# Fitting a minibinder to a LuxR-type helix-turn-helix protein

The surface this binder covers is mostly helical, with nonpolar side chains lying among charged ones and a few polar loops alongside. It belongs to an HTH luxR-type domain-containing protein from Epilithonimonas, and the sequence shown may be just one domain of it.

Target: MIFVLKKIRYTEFKINEVMQDVVLSQDVLSVDSYEEIISLARDNSSEFLFRFKEYYPSFIDKLLEIEPKLKTSELTFCAYLKLNFSTKDIATYTFVTPKAVQNRKNRIRKKLSIDSNIDIYVWFNNIK

Starting minibinder, 84 residues: SEEEKERIRRVATEAIRGVTSPSEIGRRIIRAVRSTGLSKEAIRDGASVLANVLLAAAASPGSQFESEEAVFELFRLVVRLLVQ

All structures and outcomes here come from computer prediction, not from experiment.

The binder meets the target mainly through helices 2 and 4 and the loop before helix 4. Each design is built on the current lead, the best so far, and compared with it. The starting sequence is the first lead.

## 1. Glu24Val, Asn52Pro and Phe75Trp

The binder's Glu24 forms a salt bridge with target Arg42, its Asn52 grazes target Thr11, and its Phe75 rests on target Ile15, Val18 and Met19. What happens with valine, proline and tryptophan in their places?

Computed binding goes down sharply. Trp75 keeps the same partners, but Val24 loses the salt bridge and Pro52 makes no lasting contact. Proline may also distort helix 3, since it lacks the backbone NH that a helix uses for hydrogen bonding. No single change can be blamed.

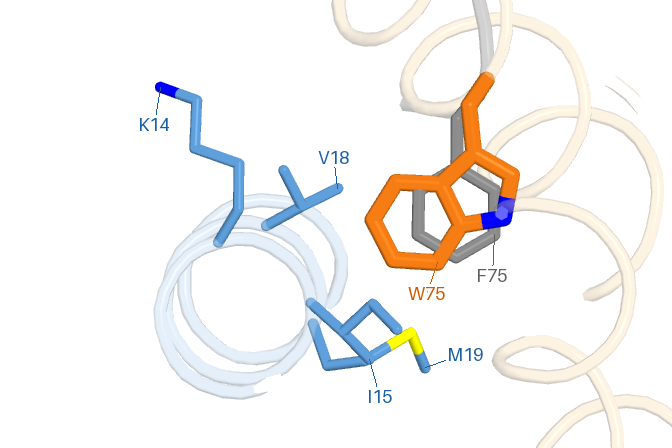
Phe75Trp beside target Ile15, Val18 and Met19, with the old side chain in gray, the new one in orange and target residues in blue. Here and below, any dashes link polar atoms that lie close in one sampled model; the description keeps to bonds found in a majority of the models.

## 2. Glu69Asp

On binder helix 4, Glu69 lies against target Val122 and the similarly charged Asp119. Does shortening it by one carbon matter?

Computed binding holds steady, and the lead stays. Asp69 has the same neighbors and the same charge, so any repulsion from Asp119 probably persists.

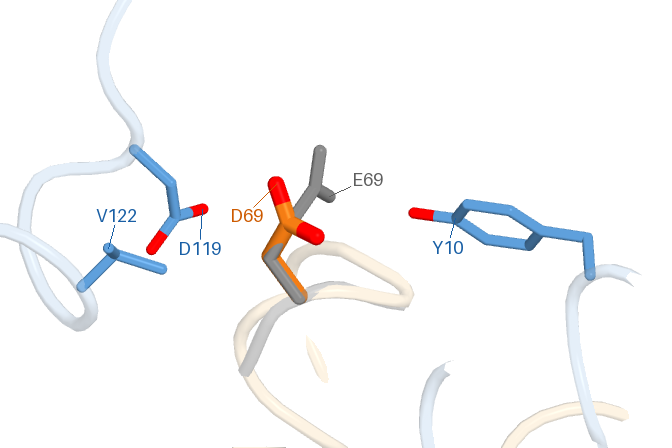
Glu69Asp with target Tyr10, Asp119 and Val122.

## 3. Leu81Gln

Near the end of helix 4, the binder's Leu81 nestles against target Leu29 and Tyr34. How does a polar side chain of similar size fare?

The change is expected to hurt. Gln81 instead touches target Ser30 and hydrogen-bonds to the backbone of Val31. The whole binder shifts, and its residues 21 to 23 lose contacts with target Phe85, Ser86 and Asp89. Leucine's nonpolar contact probably helps hold the original position.

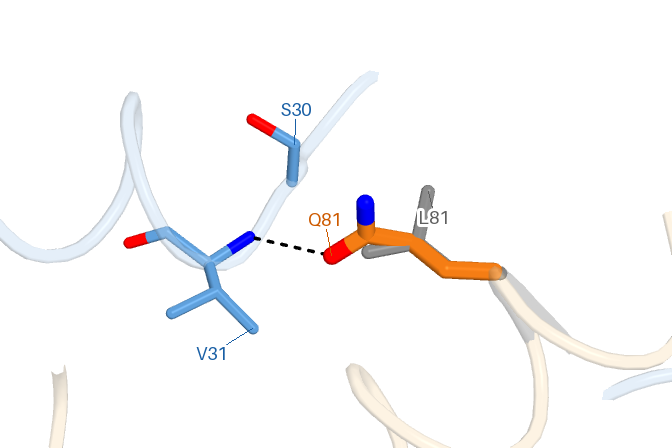
Leu81Gln with target Ser30 and Val31, the old binder laid onto the new pose.

## 4. Ser21Asp, Leu77Lys and Val79Ile

The binder's Ser21 hydrogen-bonds to target Asp89, its Leu77 leans on target Tyr34, and its Val79 meets target Met19 and Val22. What do two new charges and a slightly larger nonpolar side chain do?

Down goes computed binding. Ile79 keeps valine's partners, and Lys77 adds hydrogen bonds to target Asn84, Asn125 and the Lys82 backbone. The binder's Asp21 bonds to target Ser86 but puts a negative charge beside Asp89, which also loses its bond to binder Ser23. That repulsion, or the cost of partly burying a lysine, could outweigh the new bonds.

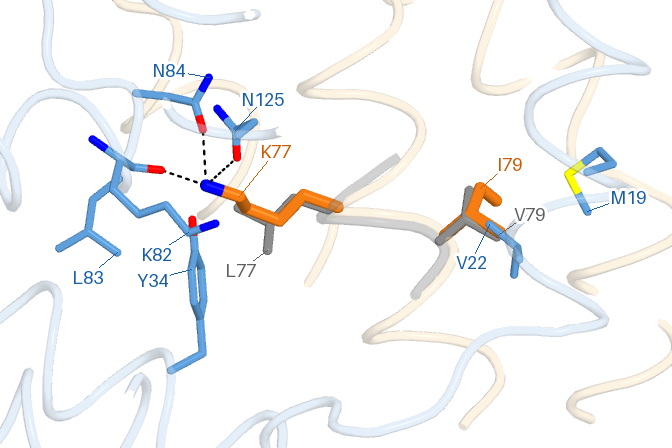
Leu77Lys and Val79Ile with target Met19, Val22, Tyr34, Lys82, Asn84 and Asn125.

## 5. Ala70Glu, Arg76Tyr and Leu81Gln

On binder helix 4, Ala70 touches target Tyr121, and Arg76 lies along target Val18 while pairing with target Asp21. Leu81 sits by target Leu29 and Tyr34. How does the helix respond when all three change?

The combination is expected to hurt badly. The prediction finds no reliable placement for the binder, so new contacts cannot be read. Leu81Gln is already unfavorable alone, and removing the Arg76 salt bridge may add to the cost.

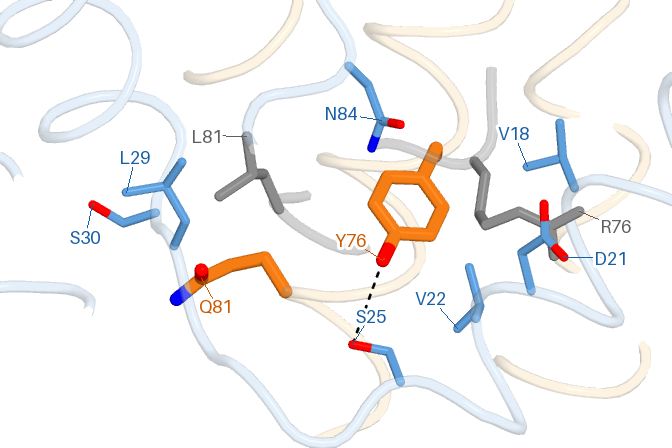
Arg76Tyr and Leu81Gln with target Val18, Asp21, Val22, Leu29 and Ser30.

## 6. Glu68Asp

Early in helix 4, the binder's Glu68 forms a salt bridge with target Lys7. Does the length of this acid count?

Computed binding scarcely moves, so the lead is unchanged. Asp68 still pairs with Lys7, probably because the flexible lysine can reach either acid.

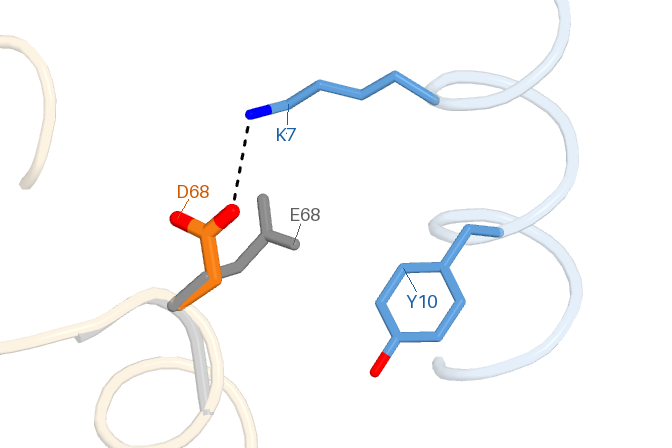
Glu68Asp with target Lys7 and Tyr10.

## 7. Glu73His

The binder's Glu73, also on helix 4, lies against target Val122 and Asn125. What does a histidine ring do here?

It is expected to hurt. His73 hydrogen-bonds to target Asn125 and the Lys82 backbone, and touches Asn84. However, it leaves Val122, while binder Ala70 and Leu74 lose contact with target Tyr121 and Asn84, respectively. The ring seems to gain its bonds at the expense of the surrounding fit.

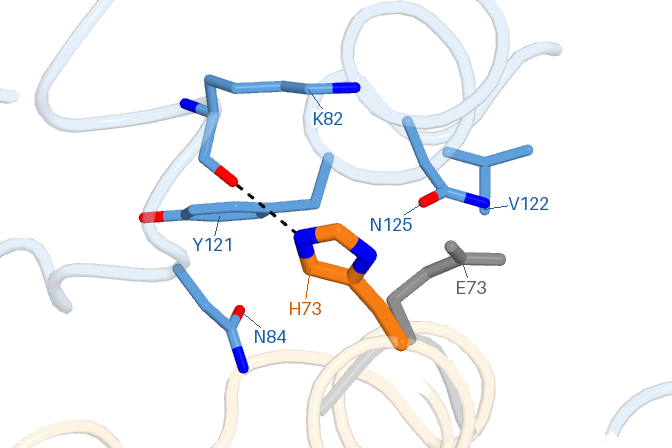
Glu73His with target Lys82, Asn84, Tyr121, Val122 and Asn125.

## 8. Ala47Gly, Glu73Asp and Leu81Phe

Ala47, on binder helix 3, only brushes target Met19. Binder Glu73 meets target Val122 and Asn125, and Leu81 meets target Leu29 and Tyr34. What follows from shrinking the first two and enlarging the third?

Computed binding goes down steeply, and the binder's position becomes too uncertain to show contacts. Glycine may loosen its helix, aspartate may fall short, or phenylalanine may crowd its site. This design cannot separate those possibilities.

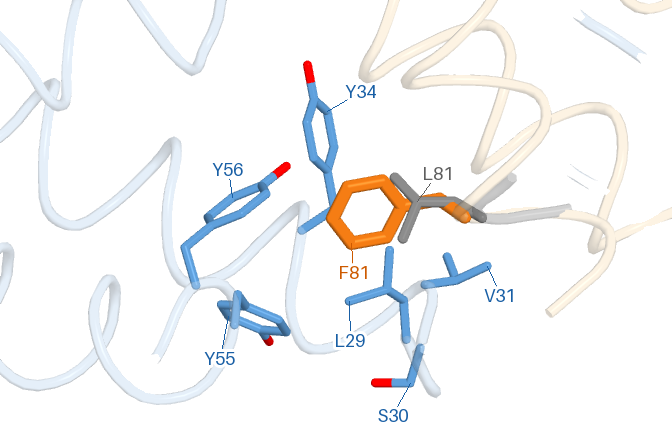
Leu81Phe with target Leu29, Ser30, Val31, Tyr34, Tyr55 and Tyr56.

## 9. Ile29Thr

Ile29, on binder helix 2, makes no consistent contact with the target. Does a smaller, more polar residue make a difference?

Computed binding goes up, and this design becomes the current lead. Thr29 also stays clear of the target, but contacts elsewhere rearrange. On helix 3, binder Ala47 settles onto target Met19 as Ser48 moves from Met19 to Ile15. Binder Gln64 draws against target Ser86, while Glu66 loses its bond to the target Thr87 backbone. The effect is presumably indirect, and the contacts do not clearly explain it.

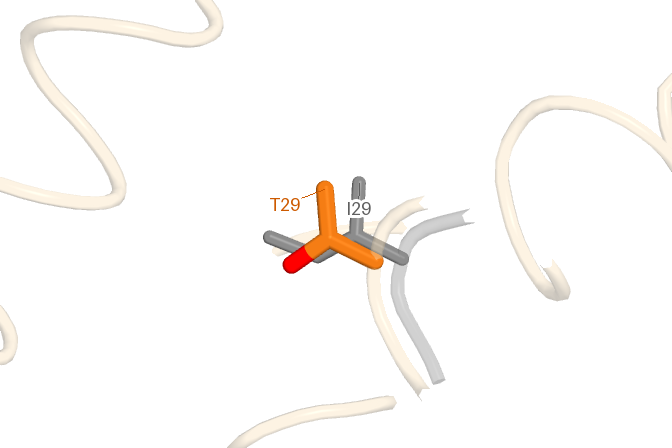
Ile29Thr, with no target residue near enough to be drawn.

## 10. Phe72Ser

The ring of Phe72, on binder helix 4, covers target Thr11 and Lys14. What if a small hydroxyl side chain takes its place?

This change is expected to hurt. Ser72 only just reaches Lys14, and the contacts that arrived with Ile29Thr disappear. Threonine's methyl group and lysine's carbon chain offer nonpolar surface that serine is probably too small to cover.

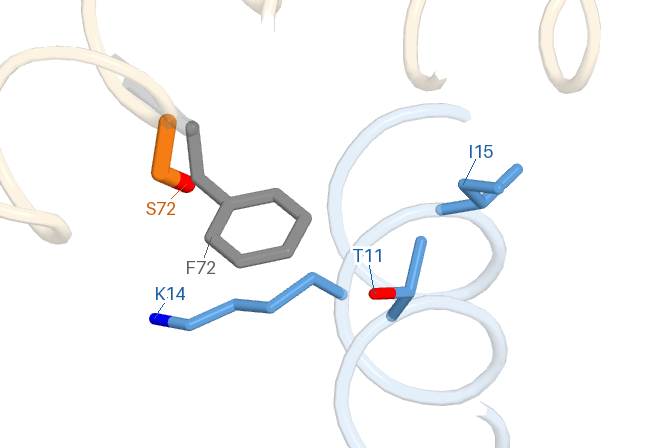
Phe72Ser with target Thr11, Lys14 and Ile15.

## 11. Ser23Val

In the current lead, Ser23 on helix 2 touches target Phe85, hydrogen-bonds to Asp89, and makes a backbone bond with Asn84. How does valine compare?

Computed binding stays level, and the change is not kept. Val23 gives up the hydrogen bonds and fits against target Ile38, Asn84 and Phe85. The added nonpolar contact appears to offset the lost bonds.

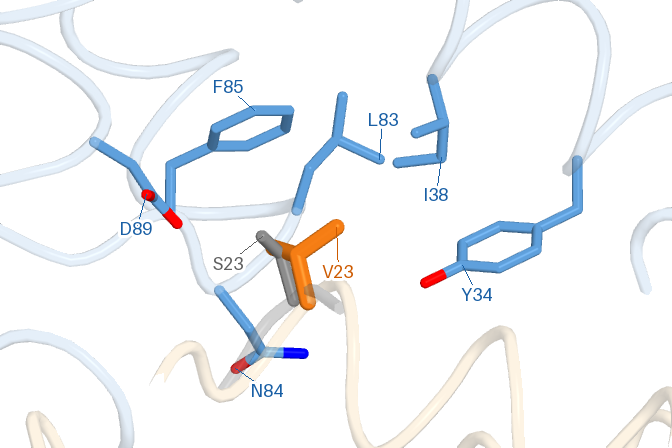
Ser23Val with target Ile38, Asn84, Phe85 and Asp89.

## 12. Glu24Trp, Arg34Ile and Glu69Tyr

The binder's Glu24 pairs with target Arg42, and its Arg34 pairs with target Asp32 while lying over Val31. Its Glu69 now only skims target Asp119 and Val122. What comes of swapping these charges for bulky, uncharged side chains?

A large drop in computed binding follows, with no trustworthy arrangement of the complex. Removing the helix 2 salt bridges is a plausible cause, as is crowding by the new rings. As in design 1, Glu24 goes along with other residues, so its own share is unknown.

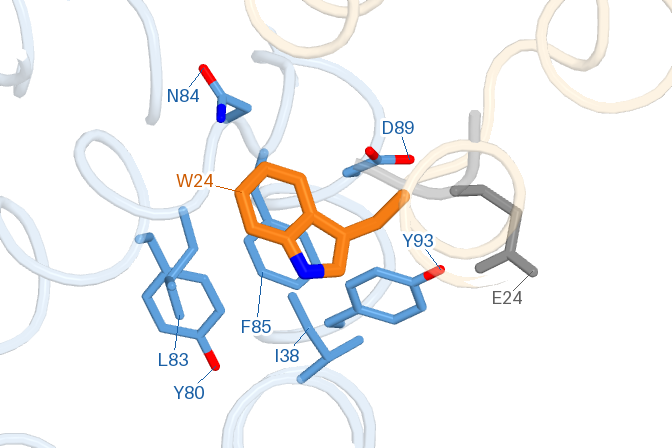
Glu24Trp laid onto the earlier design's pose, with target Ile38, Tyr80, Phe85, Asp89 and Tyr93.

## 13. Leu74Gln

Leu74, on binder helix 4, touches target Asn84. How does the swap tried at position 81 play out here?

It is expected neither to help nor to hurt, and the lead stands. Gln74 stays against Asn84 and adds a hydrogen bond to it. A polar partner probably makes glutamine acceptable here, whereas Leu81 faces nonpolar surface.

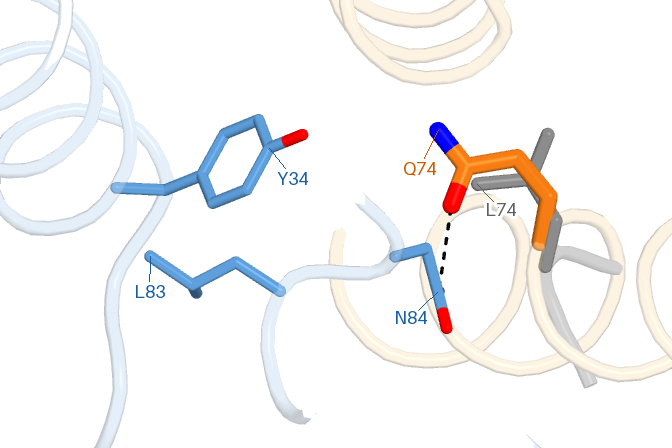
Leu74Gln with target Tyr34, Leu83 and Asn84.

## 14. Ser23Val, Asn52His and Val79Met

The binder's Ser23 bonds to target Asn84 and Asp89, its Asn52 is at the fringe of target Thr11, and its Val79 contacts target Met19 and Val22. What happens when all three grow?

Together they are expected to help, and all three enter the new current lead. Val23 again meets target Ile38, Asn84 and Phe85, His52 lightly touches Thr11 and Ile15, and Met79 keeps valine's partners. Binder Phe75 also regains contact with target Met19. Ser23Val alone makes no difference, so the gain seems to need at least one of the other changes. Flexible methionine may fit the nonpolar patch better, but that is not tested alone.

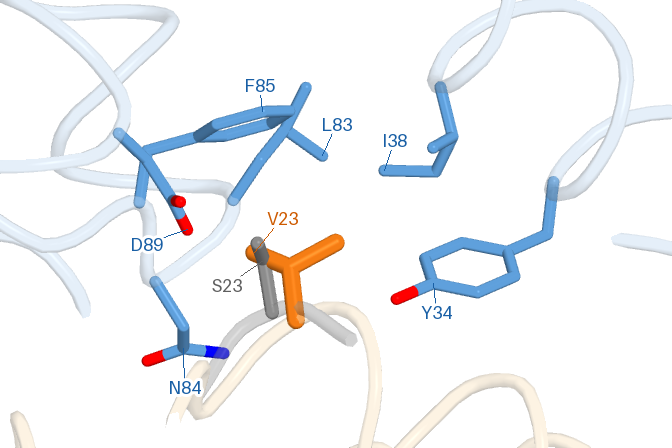
Ser23Val with target Tyr34, Ile38, Asn84 and Phe85.

## 15. Leu81Val

The binder's Leu81 now contacts target Leu29, Val31 and Tyr34. What does a smaller nonpolar residue do?

Computed binding is essentially unchanged, so leucine stays. Val81 reaches the same partners. Set beside glutamine, and less certainly phenylalanine, this suggests that the site suits a small or medium aliphatic side chain.

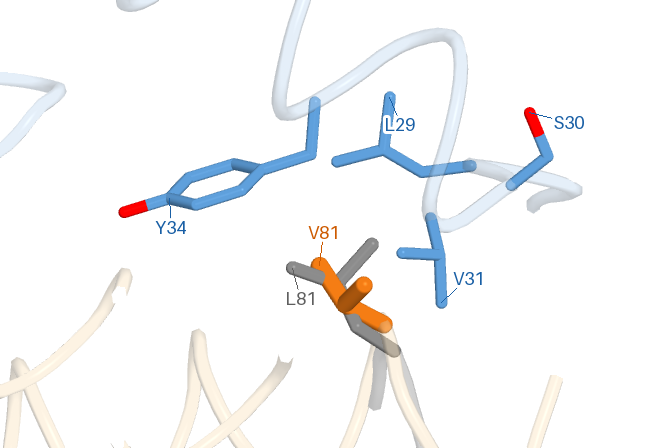
Leu81Val with target Leu29, Val31 and Tyr34.

## 16. Gln84Asn

Gln84, the binder's C-terminal residue, makes only glancing contact with target Leu29. Does a shorter amide alter anything?

Computed binding stays where it is, and the change is dropped. The binder's Asn84 brushes target Asp27 instead, and this end of the chain probably contributes little either way.

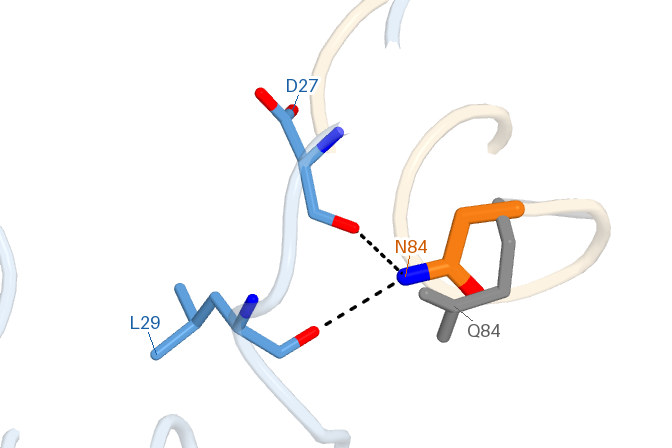
Gln84Asn with target Asp27 and Leu29.

## What this target wants from a binder

Design 14 is the best overall, carrying Ser23Val, Ile29Thr, Asn52His and Val79Met. Its computed binding is far above the starting design's, and its interface is predicted with confidence.

Final sequence: SEEEKERIRRVATEAIRGVTSPVEIGRRTIRAVRSTGLSKEAIRDGASVLAHVLLAAAASPGSQFESEEAVFELFRLVMRLLVQ

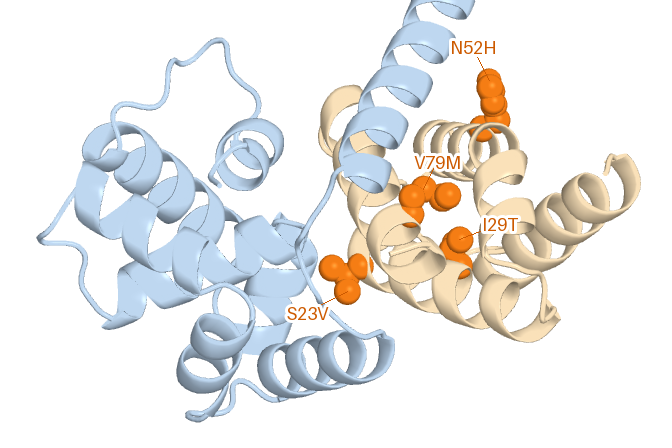
The whole final complex, with the target in pale blue, the binder in pale orange and the side chains that differ from the start as orange spheres.

The predictions favor a largely nonpolar face on binder helix 4. Position 72 suits a large side chain such as phenylalanine over target Thr11 and Lys14, and position 81 suits leucine or valine against target Leu29, Val31 and Tyr34. Between them, binder Phe75 and Met79 cover target Ile15, Val18, Met19 and Val22, and Leu77 meets Tyr34, though these are never varied alone. Away from the interface, threonine is favored over isoleucine at binder position 29.

Around this core, the best design matches the target's charges. Binder Glu24, Glu66 and Glu68 pair with target Arg42, Lys105 and Lys7, respectively. Binder Arg27 and Arg31 pair with target Glu35, and binder Arg76 and Arg80 with target Asp21. The predictions allow either acid at binder positions 68 and 69, serine or valine at 23, leucine or glutamine at 74, and either amide at 84.

They disfavor serine at binder position 72, histidine at 73 and glutamine at 81. With less certainty, since these come only in combinations, they also argue against removing salt bridges, placing an acid beside target Asp89, and putting proline or glycine in helix 3. On this surface, new hydrogen bonds do not raise computed binding when they cost the existing fit.